The target is a glycosyl transferase family 28 C-terminal domain-containing protein from Gammaproteobacteria.

Target sequence: MNIFITVGTTKFTELIREVDDFSRLDECKDFNFFCQTSDDTYLPEMPNENFIENIEDYYQWADLVITHAGAGSIYRLLEMEKKIIIVPNLSRVDKHQSDIAKFMEEGRYALVVWDLSLLSEIISISNCFIPKKYHVDRFFKAKEIVNFIDSVCF

Starting minibinder: HETAKERMKRDKEYYKKRFVPLFEAERPDVFRSRKELEEAFDEFLENGPEISDEKLKKLEEKMDEFEEENQ

A model of the two together, with the target as the first chain:
Amino acid sequence: MNIFITVGTTKFTELIREVDDFSRLDECKDFNFFCQTSDDTYLPEMPNENFIENIEDYYQWADLVITHAGAGSIYRLLEMEKKIIIVPNLSRVDKHQSDIAKFMEEGRYALVVWDLSLLSEIISISNCFIPKKYHVDRFFKAKEIVNFIDSVCF
Amino acid sequence: HETAKERMKRDKEYYKKRFVPLFEAERPDVFRSRKELEEAFDEFLENGPEISDEKLKKLEEKMDEFEEENQ
Repeated sequence: MNIFITVGTTKFTELIREVDDFSRLDECKDFNFFCQTSDDTYLPEMPNENFIENIEDYYQWADLVITHAGAGSIYRLLEMEKKIIIVPNLSRVDKHQSDIAKFMEEGRYALVVWDLSLLSEIISISNCFIPKKYHVDRFFKAKEIVNFIDSVCF
Repeated sequence: HETAKERMKRDKEYYKKRFVPLFEAERPDVFRSRKELEEAFDEFLENGPEISDEKLKKLEEKMDEFEEENQ
């Protein structure tokens, strides 16, 4: 099973460390991990790179993608019909990053890890998870409505 | 118990008729046409996330304010 982890261009050391720790367990011996990092303070033991020019090659290679709540990455992975685990970085003040994760979980388009201590459990159940198909064009349209409603409520 | 979004779906034409002019006035840059905006609203109702009763109430207050200003 090929697992790709990406934090995009953001710093998310906690996620990288948690996956790296998980990757060393005996239950992961048949898994192939690859991590896109942008964190220069923690260097994982699993194969990794800071910057990837052709990130879609890793999307294609992966059976499972673990990603931060980056809208661009999520929309591209939905187009490719990839199995996704979203890990929102709630330690940051940007509450809007959690909105896309909630939308994806409620619609059953992806799995979401709200607490990193549950990461290994969510990876384990991902084998039985059948994501609902979503057309990216429809997702953008619905998201703009949600963003507007949220903007007038603040 | 009916959720806020279920209520909006039940009275869809009422909410769309009020929502669309407000959206167009505040964010004319987002959609290329009214038809595209209406399709987006329909997509939100069918497949979008739930919204709280509090959010719906605030949206209704904003629509009331907009309509009073544009009579």

All structures and changes in binding described here are computed predictions, not measurements.

## Variant 1: R27W

The swap R27W is predicted to be helpful. The starting binder cannot be placed reliably on the target, whereas this variant docks with Trp27, in a loop, against target His96, Asn147, Phe148 and Ser151. A broad, rigid ring probably suits this partly aromatic patch better than a flexible, charged arginine. This variant becomes the parent for further swaps.

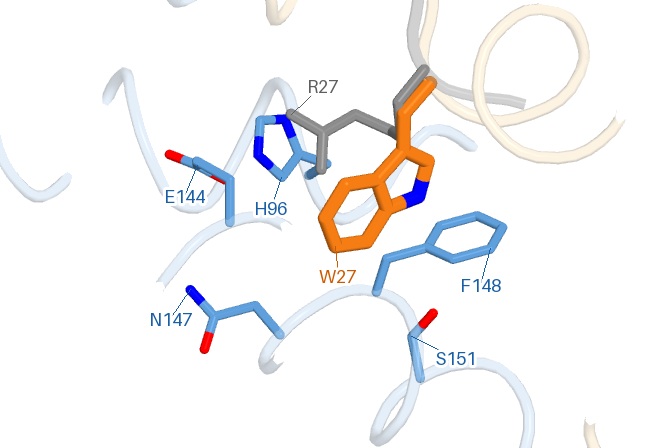
R27W near target His96, Asn147, Phe148 and Ser151, with the old binder superimposed on the new pose (old side chain gray, new orange, target residues blue). Only one of the repeated predictions is pictured each time, with dashes for its possible hydrogen bonds; the text follows the consensus of the predictions, so the two can differ.

## Variant 2: F19N and D29Q

With F19N and D29Q, computed binding goes down sharply, and no reliable complex emerges. In the parent, Phe19 on helix 2 rests against target Ile145, Phe148 and Ile149, while loop residue Asp29 hydrogen-bonds to target Thr9 and His68. Lost hydrophobic packing, disturbed hydrogen bonding or both could be responsible.

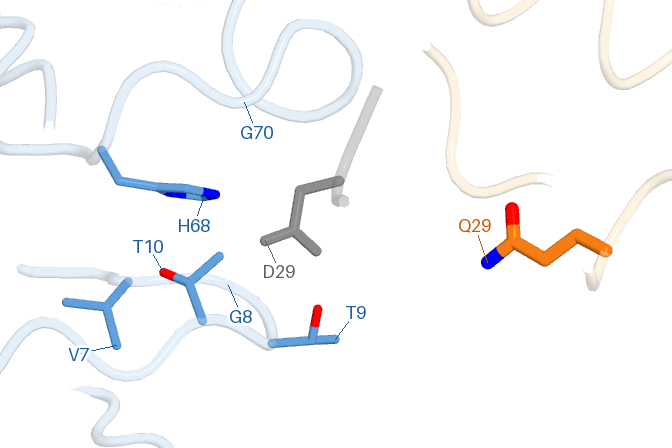
D29Q overlaid on the parent's pose, near target Gly8, Thr9, Thr10 and His68.

## Variant 3: P28T

P28T gives a poorer predicted binder. Loop residue Pro28 touches target Thr10, but threonine finds no lasting partner, and neighboring Asp29 stops packing against target Gly8 and His68. Proline's rigidity may help hold the loop in shape.

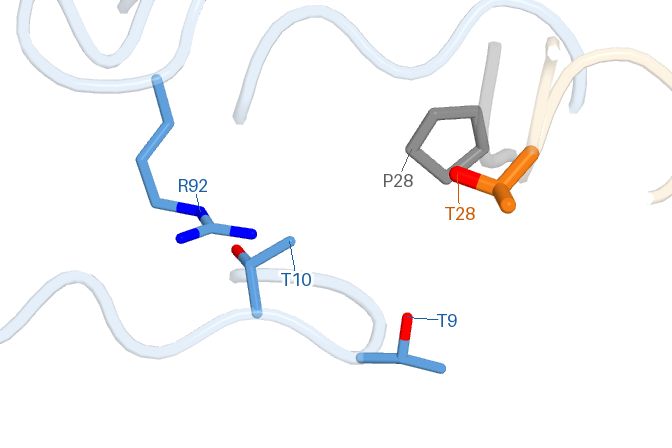
P28T beside target Thr9, Thr10 and Arg92.

## Variant 4: V30N and E68K

Together, V30N and E68K greatly improve predicted binding. In the binder's loop, Val30 merely rests against target His96 and Glu144. Asn30 hydrogen-bonds to both and to the backbone of target Ala71. Nearby contacts rearrange, and binder Glu39 gains a salt bridge to target Lys141.

Position 68, on binder helix 4, makes no persistent contact before or after. The polar amide at 30 is therefore the likelier cause, although this pair cannot separate the two effects. Both swaps enter the parent.

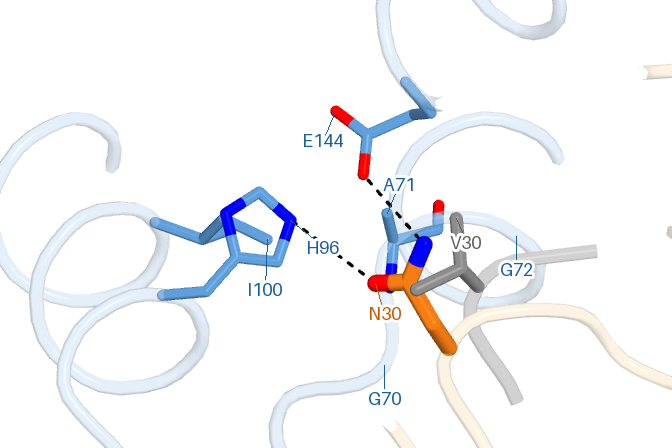
V30N among target Ala71, Gly72, His96 and Glu144.

## Variant 5: A40I

The calculation strongly disfavors A40I and yields no dependable docking. Ala40, on binder helix 3, sits against target Lys141 and Ile145, where there is probably too little room for a larger, branched side chain.

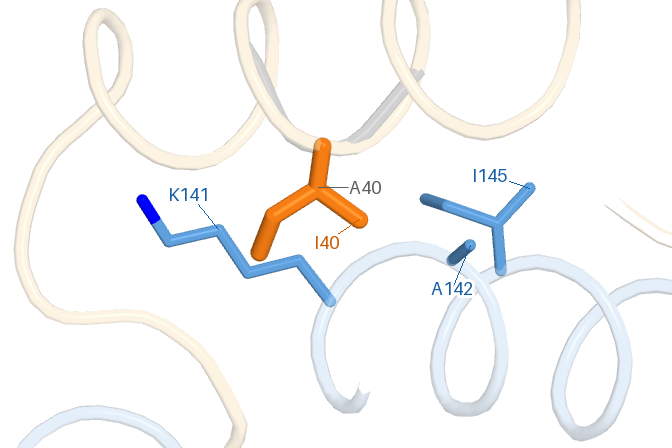
A40I overlaid on the parent's pose, beside target Lys141, Ala142 and Ile145.

## Variant 6: D29N

D29N is predicted to be very harmful. Binder Asp29 hydrogen-bonds to the side chains and backbones of target Thr9 and Thr10, whereas Asn29 keeps no stable contact. The two residues are nearly the same size, which suggests that the site needs a charged carboxylate, with both oxygens able to accept hydrogen bonds.

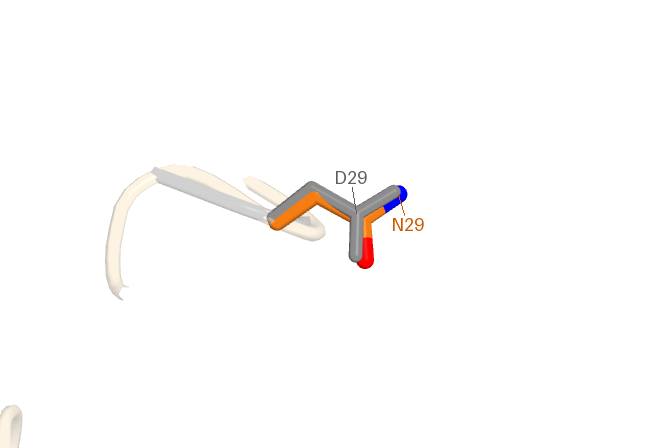
D29N, with the old binder superimposed on the new pose and no target residue near enough to draw.

## Variant 7: E43Y and N47E

Predicted binding is much reduced by E43Y and N47E, both on helix 3. Binder Tyr43 still lies against target Phe139 and Ala142 and reaches Arg138, but lacks the hydrogen bond from Glu43 to the Ala142 backbone. Binder Glu47 loses the contact Asn47 has with Phe139. Either loss could matter.

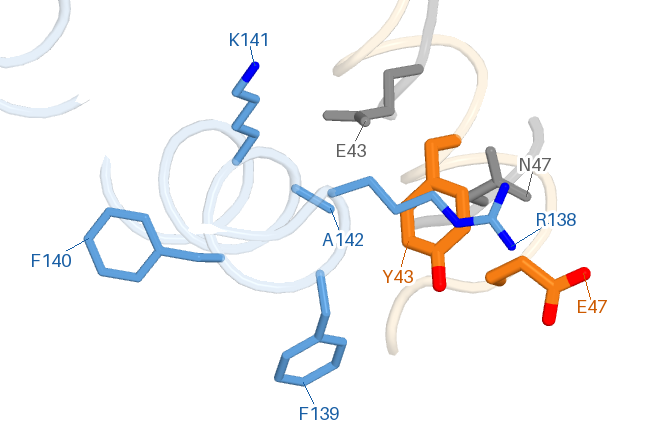
E43Y and N47E along target Arg138 to Ala142.

## Variant 8: D29E

D29E makes a far poorer predicted binder. Binder Glu29 hydrogen-bonds to target Thr9 and His68, but gives up the bonds to Thr10 and the Thr9 backbone. Charge alone appears insufficient: the extra methylene probably carries the carboxylate past its best position.

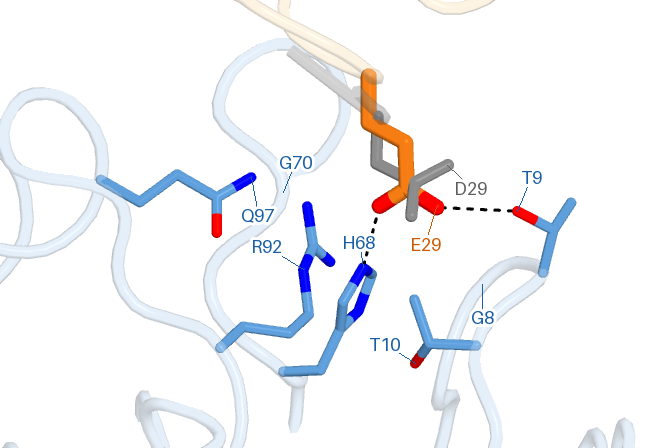
D29E near target Gly8, Thr9, Thr10 and His68.

## Variant 9: F23Y and D29Y

The pair F23Y and D29Y is heavily disfavored by the calculation, leaving the binder's placement uncertain. In the parent, Phe23 on helix 2 contacts target Ile145 and Phe148. Given the sensitivity of binder position 29, replacing its carboxylate with a bulky ring is the stronger suspect, though neither swap is isolated here.

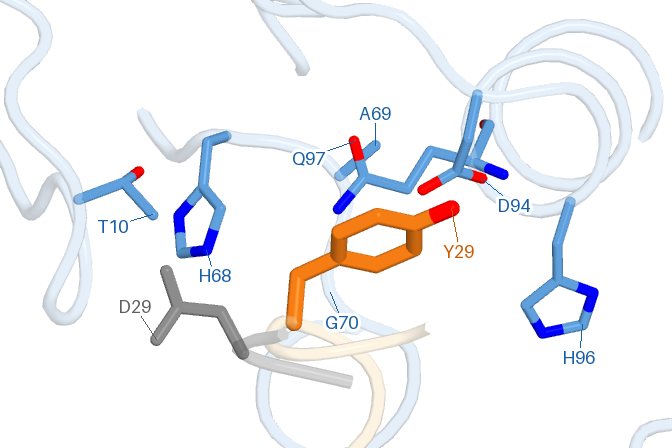
D29Y overlaid on the parent's pose, near target Thr10, His68, Asp94 and His96.

## Variant 10: F31Y

Computed binding goes down steeply with F31Y. Like Phe31, the new loop tyrosine lies against target Lys141 and Glu144, and it adds a hydrogen bond to the Lys141 backbone. However, binder Glu43 loses its contact with target Phe139 and its bond to Ala142, and binder Phe44 also leaves Ala142. Accommodating the hydroxyl may displace helix 3.

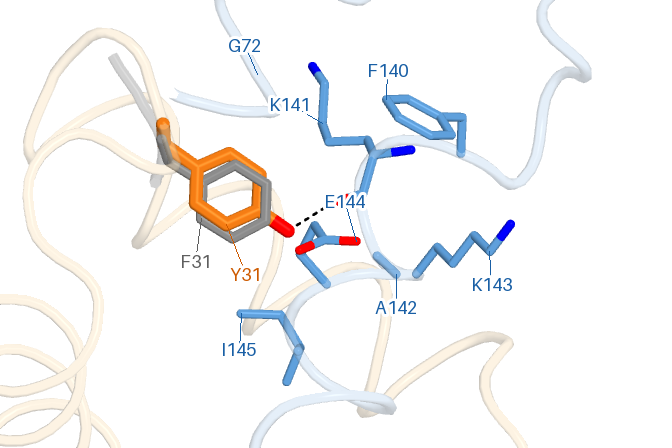
F31Y beside target Lys141, Ala142, Glu144 and Ile145.

## Variant 11: N30A

N30A reduces predicted binding. Binder Ala30 retains a backbone bond to target Gly72 but loses the hydrogen bonds to Ala71, His96 and Glu144. Because binder Lys68 is still present, this comparison supports a contribution from Asn30 itself.

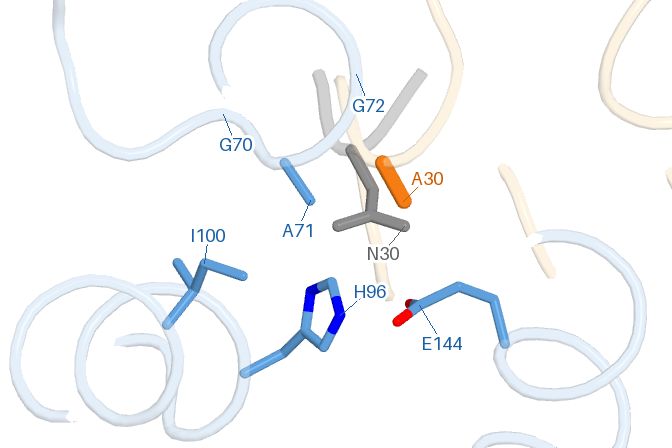
N30A among target Ala71, Gly72, His96 and Glu144.

## Variant 12: F23Y and W27E

Combining F23Y with W27E is predicted to be severely harmful, and no trustworthy pose remains. Glutamate presumably cannot replace the packing of binder Trp27 against target His96, Asn147 and Phe148. This echoes the starting design's charged residue there, although binder Tyr23 could also contribute.

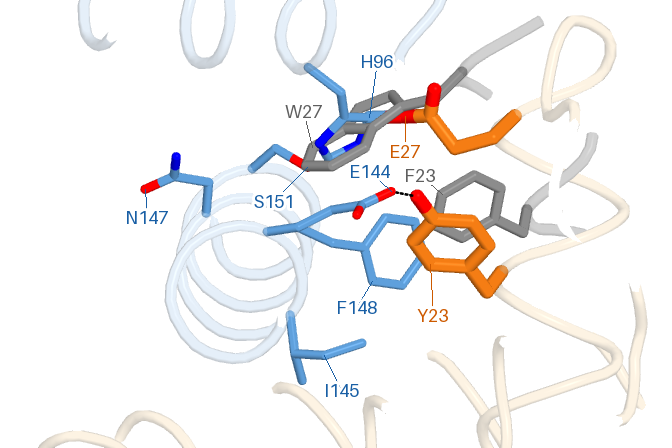
W27E and F23Y near target His96, Ile145, Asn147 and Phe148.

## Variant 13: F19M

With F19M, computed binding goes up. Binder Phe19 touches target Ile145, Phe148 and Ile149, while Met19 keeps only Ile149, and some contacts elsewhere disappear. The contacts do not explain the gain, though a flexible hydrophobic side chain may fit more easily. Met19 is carried into the parent.

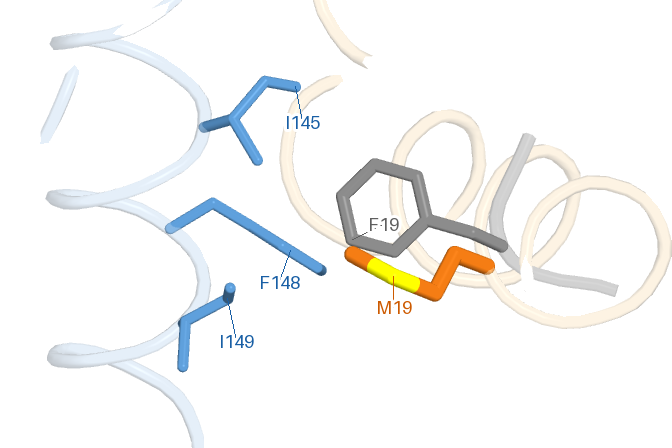
F19M beside target Ile145, Phe148 and Ile149.

## Variant 14: N47W

N47W is disfavored by the calculation. Both side chains touch target Phe139, but with tryptophan present, binder Glu43 no longer packs against target Phe139 and Ala142. The large ring may disturb this neighbor one helical turn away.

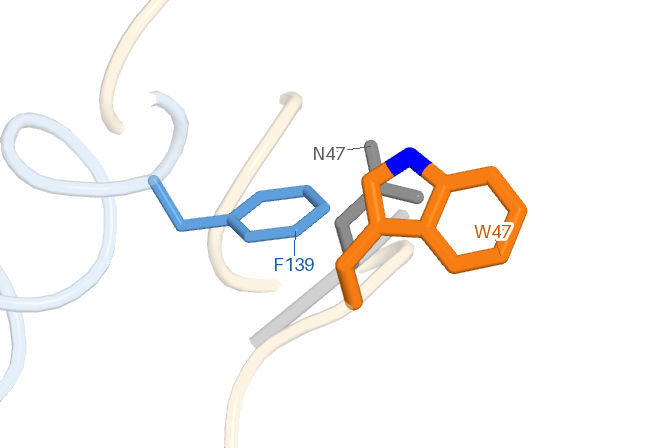
N47W beside target Phe139.

## Variant 15: F23Y

On its own, F23Y leaves predicted binding essentially unchanged. Binder Tyr23 preserves the ring's contacts with target Ile145 and Phe148. This points to D29Y and W27E as the damaging swaps in the earlier pairs, although those variants carry Phe19. The parent keeps Phe23.

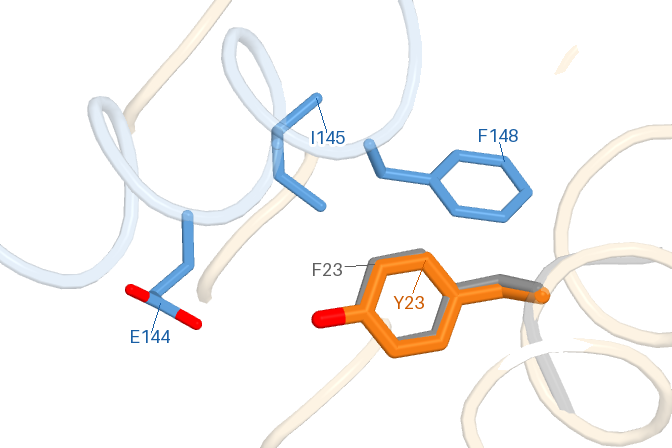
F23Y near target Glu144, Ile145 and Phe148.

## Variant 16: K62E

K62E, on helix 4, produces a much poorer predicted binder. Lysine and glutamate both touch target Val152, so the contacts offer no explanation. One possibility is that negative charge is unwelcome near the target helix carrying Asp150.

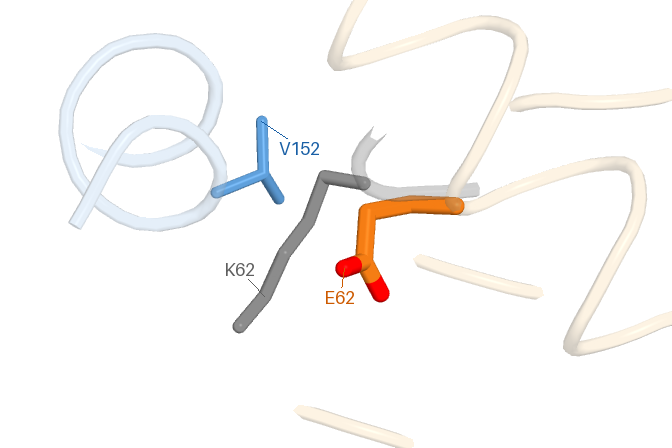
K62E beside target Val152.

## What the predictions favor

The best design is variant 13, which carries F19M, R27W, V30N and E68K and is a far better predicted binder than the start.

Final sequence: HETAKERMKRDKEYYKKRMVPLFEAEWPDNFRSRKELEEAFDEFLENGPEISDEKLKKLEEKMDEFEKENQ

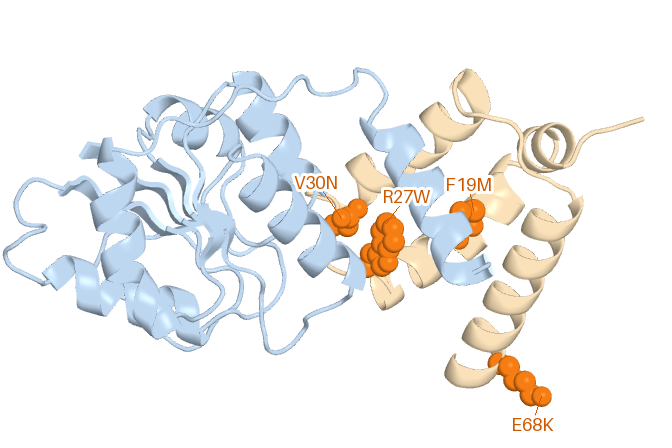
The final complex, with the target pale blue, the binder pale orange and side chains that differ from the start as orange spheres.

The predictions favor a closely fitted binder loop. They prefer a large aromatic, Trp27, against target His96 and Phe148, followed by a rigid Pro28. Next come the short carboxylate of Asp29 for target Thr9 and Thr10, the amide of Asn30 for target Ala71 and Glu144, and the plain ring of Phe31 against target Lys141.

Around this loop, the modelled interface uses hydrophobic binder residues Met19, Phe23 and Phe44 to cover the target helix bearing Ile145, Phe148 and Ile149, with tyrosine tolerated at 23. Binder Arg32, Glu39 and Lys55 form salt bridges to target Glu56, Lys141 and Asp150, respectively, though no swap tests them.

The calculations argue against changing the charge or length of binder Asp29, adding a hydroxyl at 31, adding bulk at 40 or 47, combining Tyr43 with Glu47, or reversing the charge at 62. In the loop especially, even a conservative swap can carry a large predicted cost.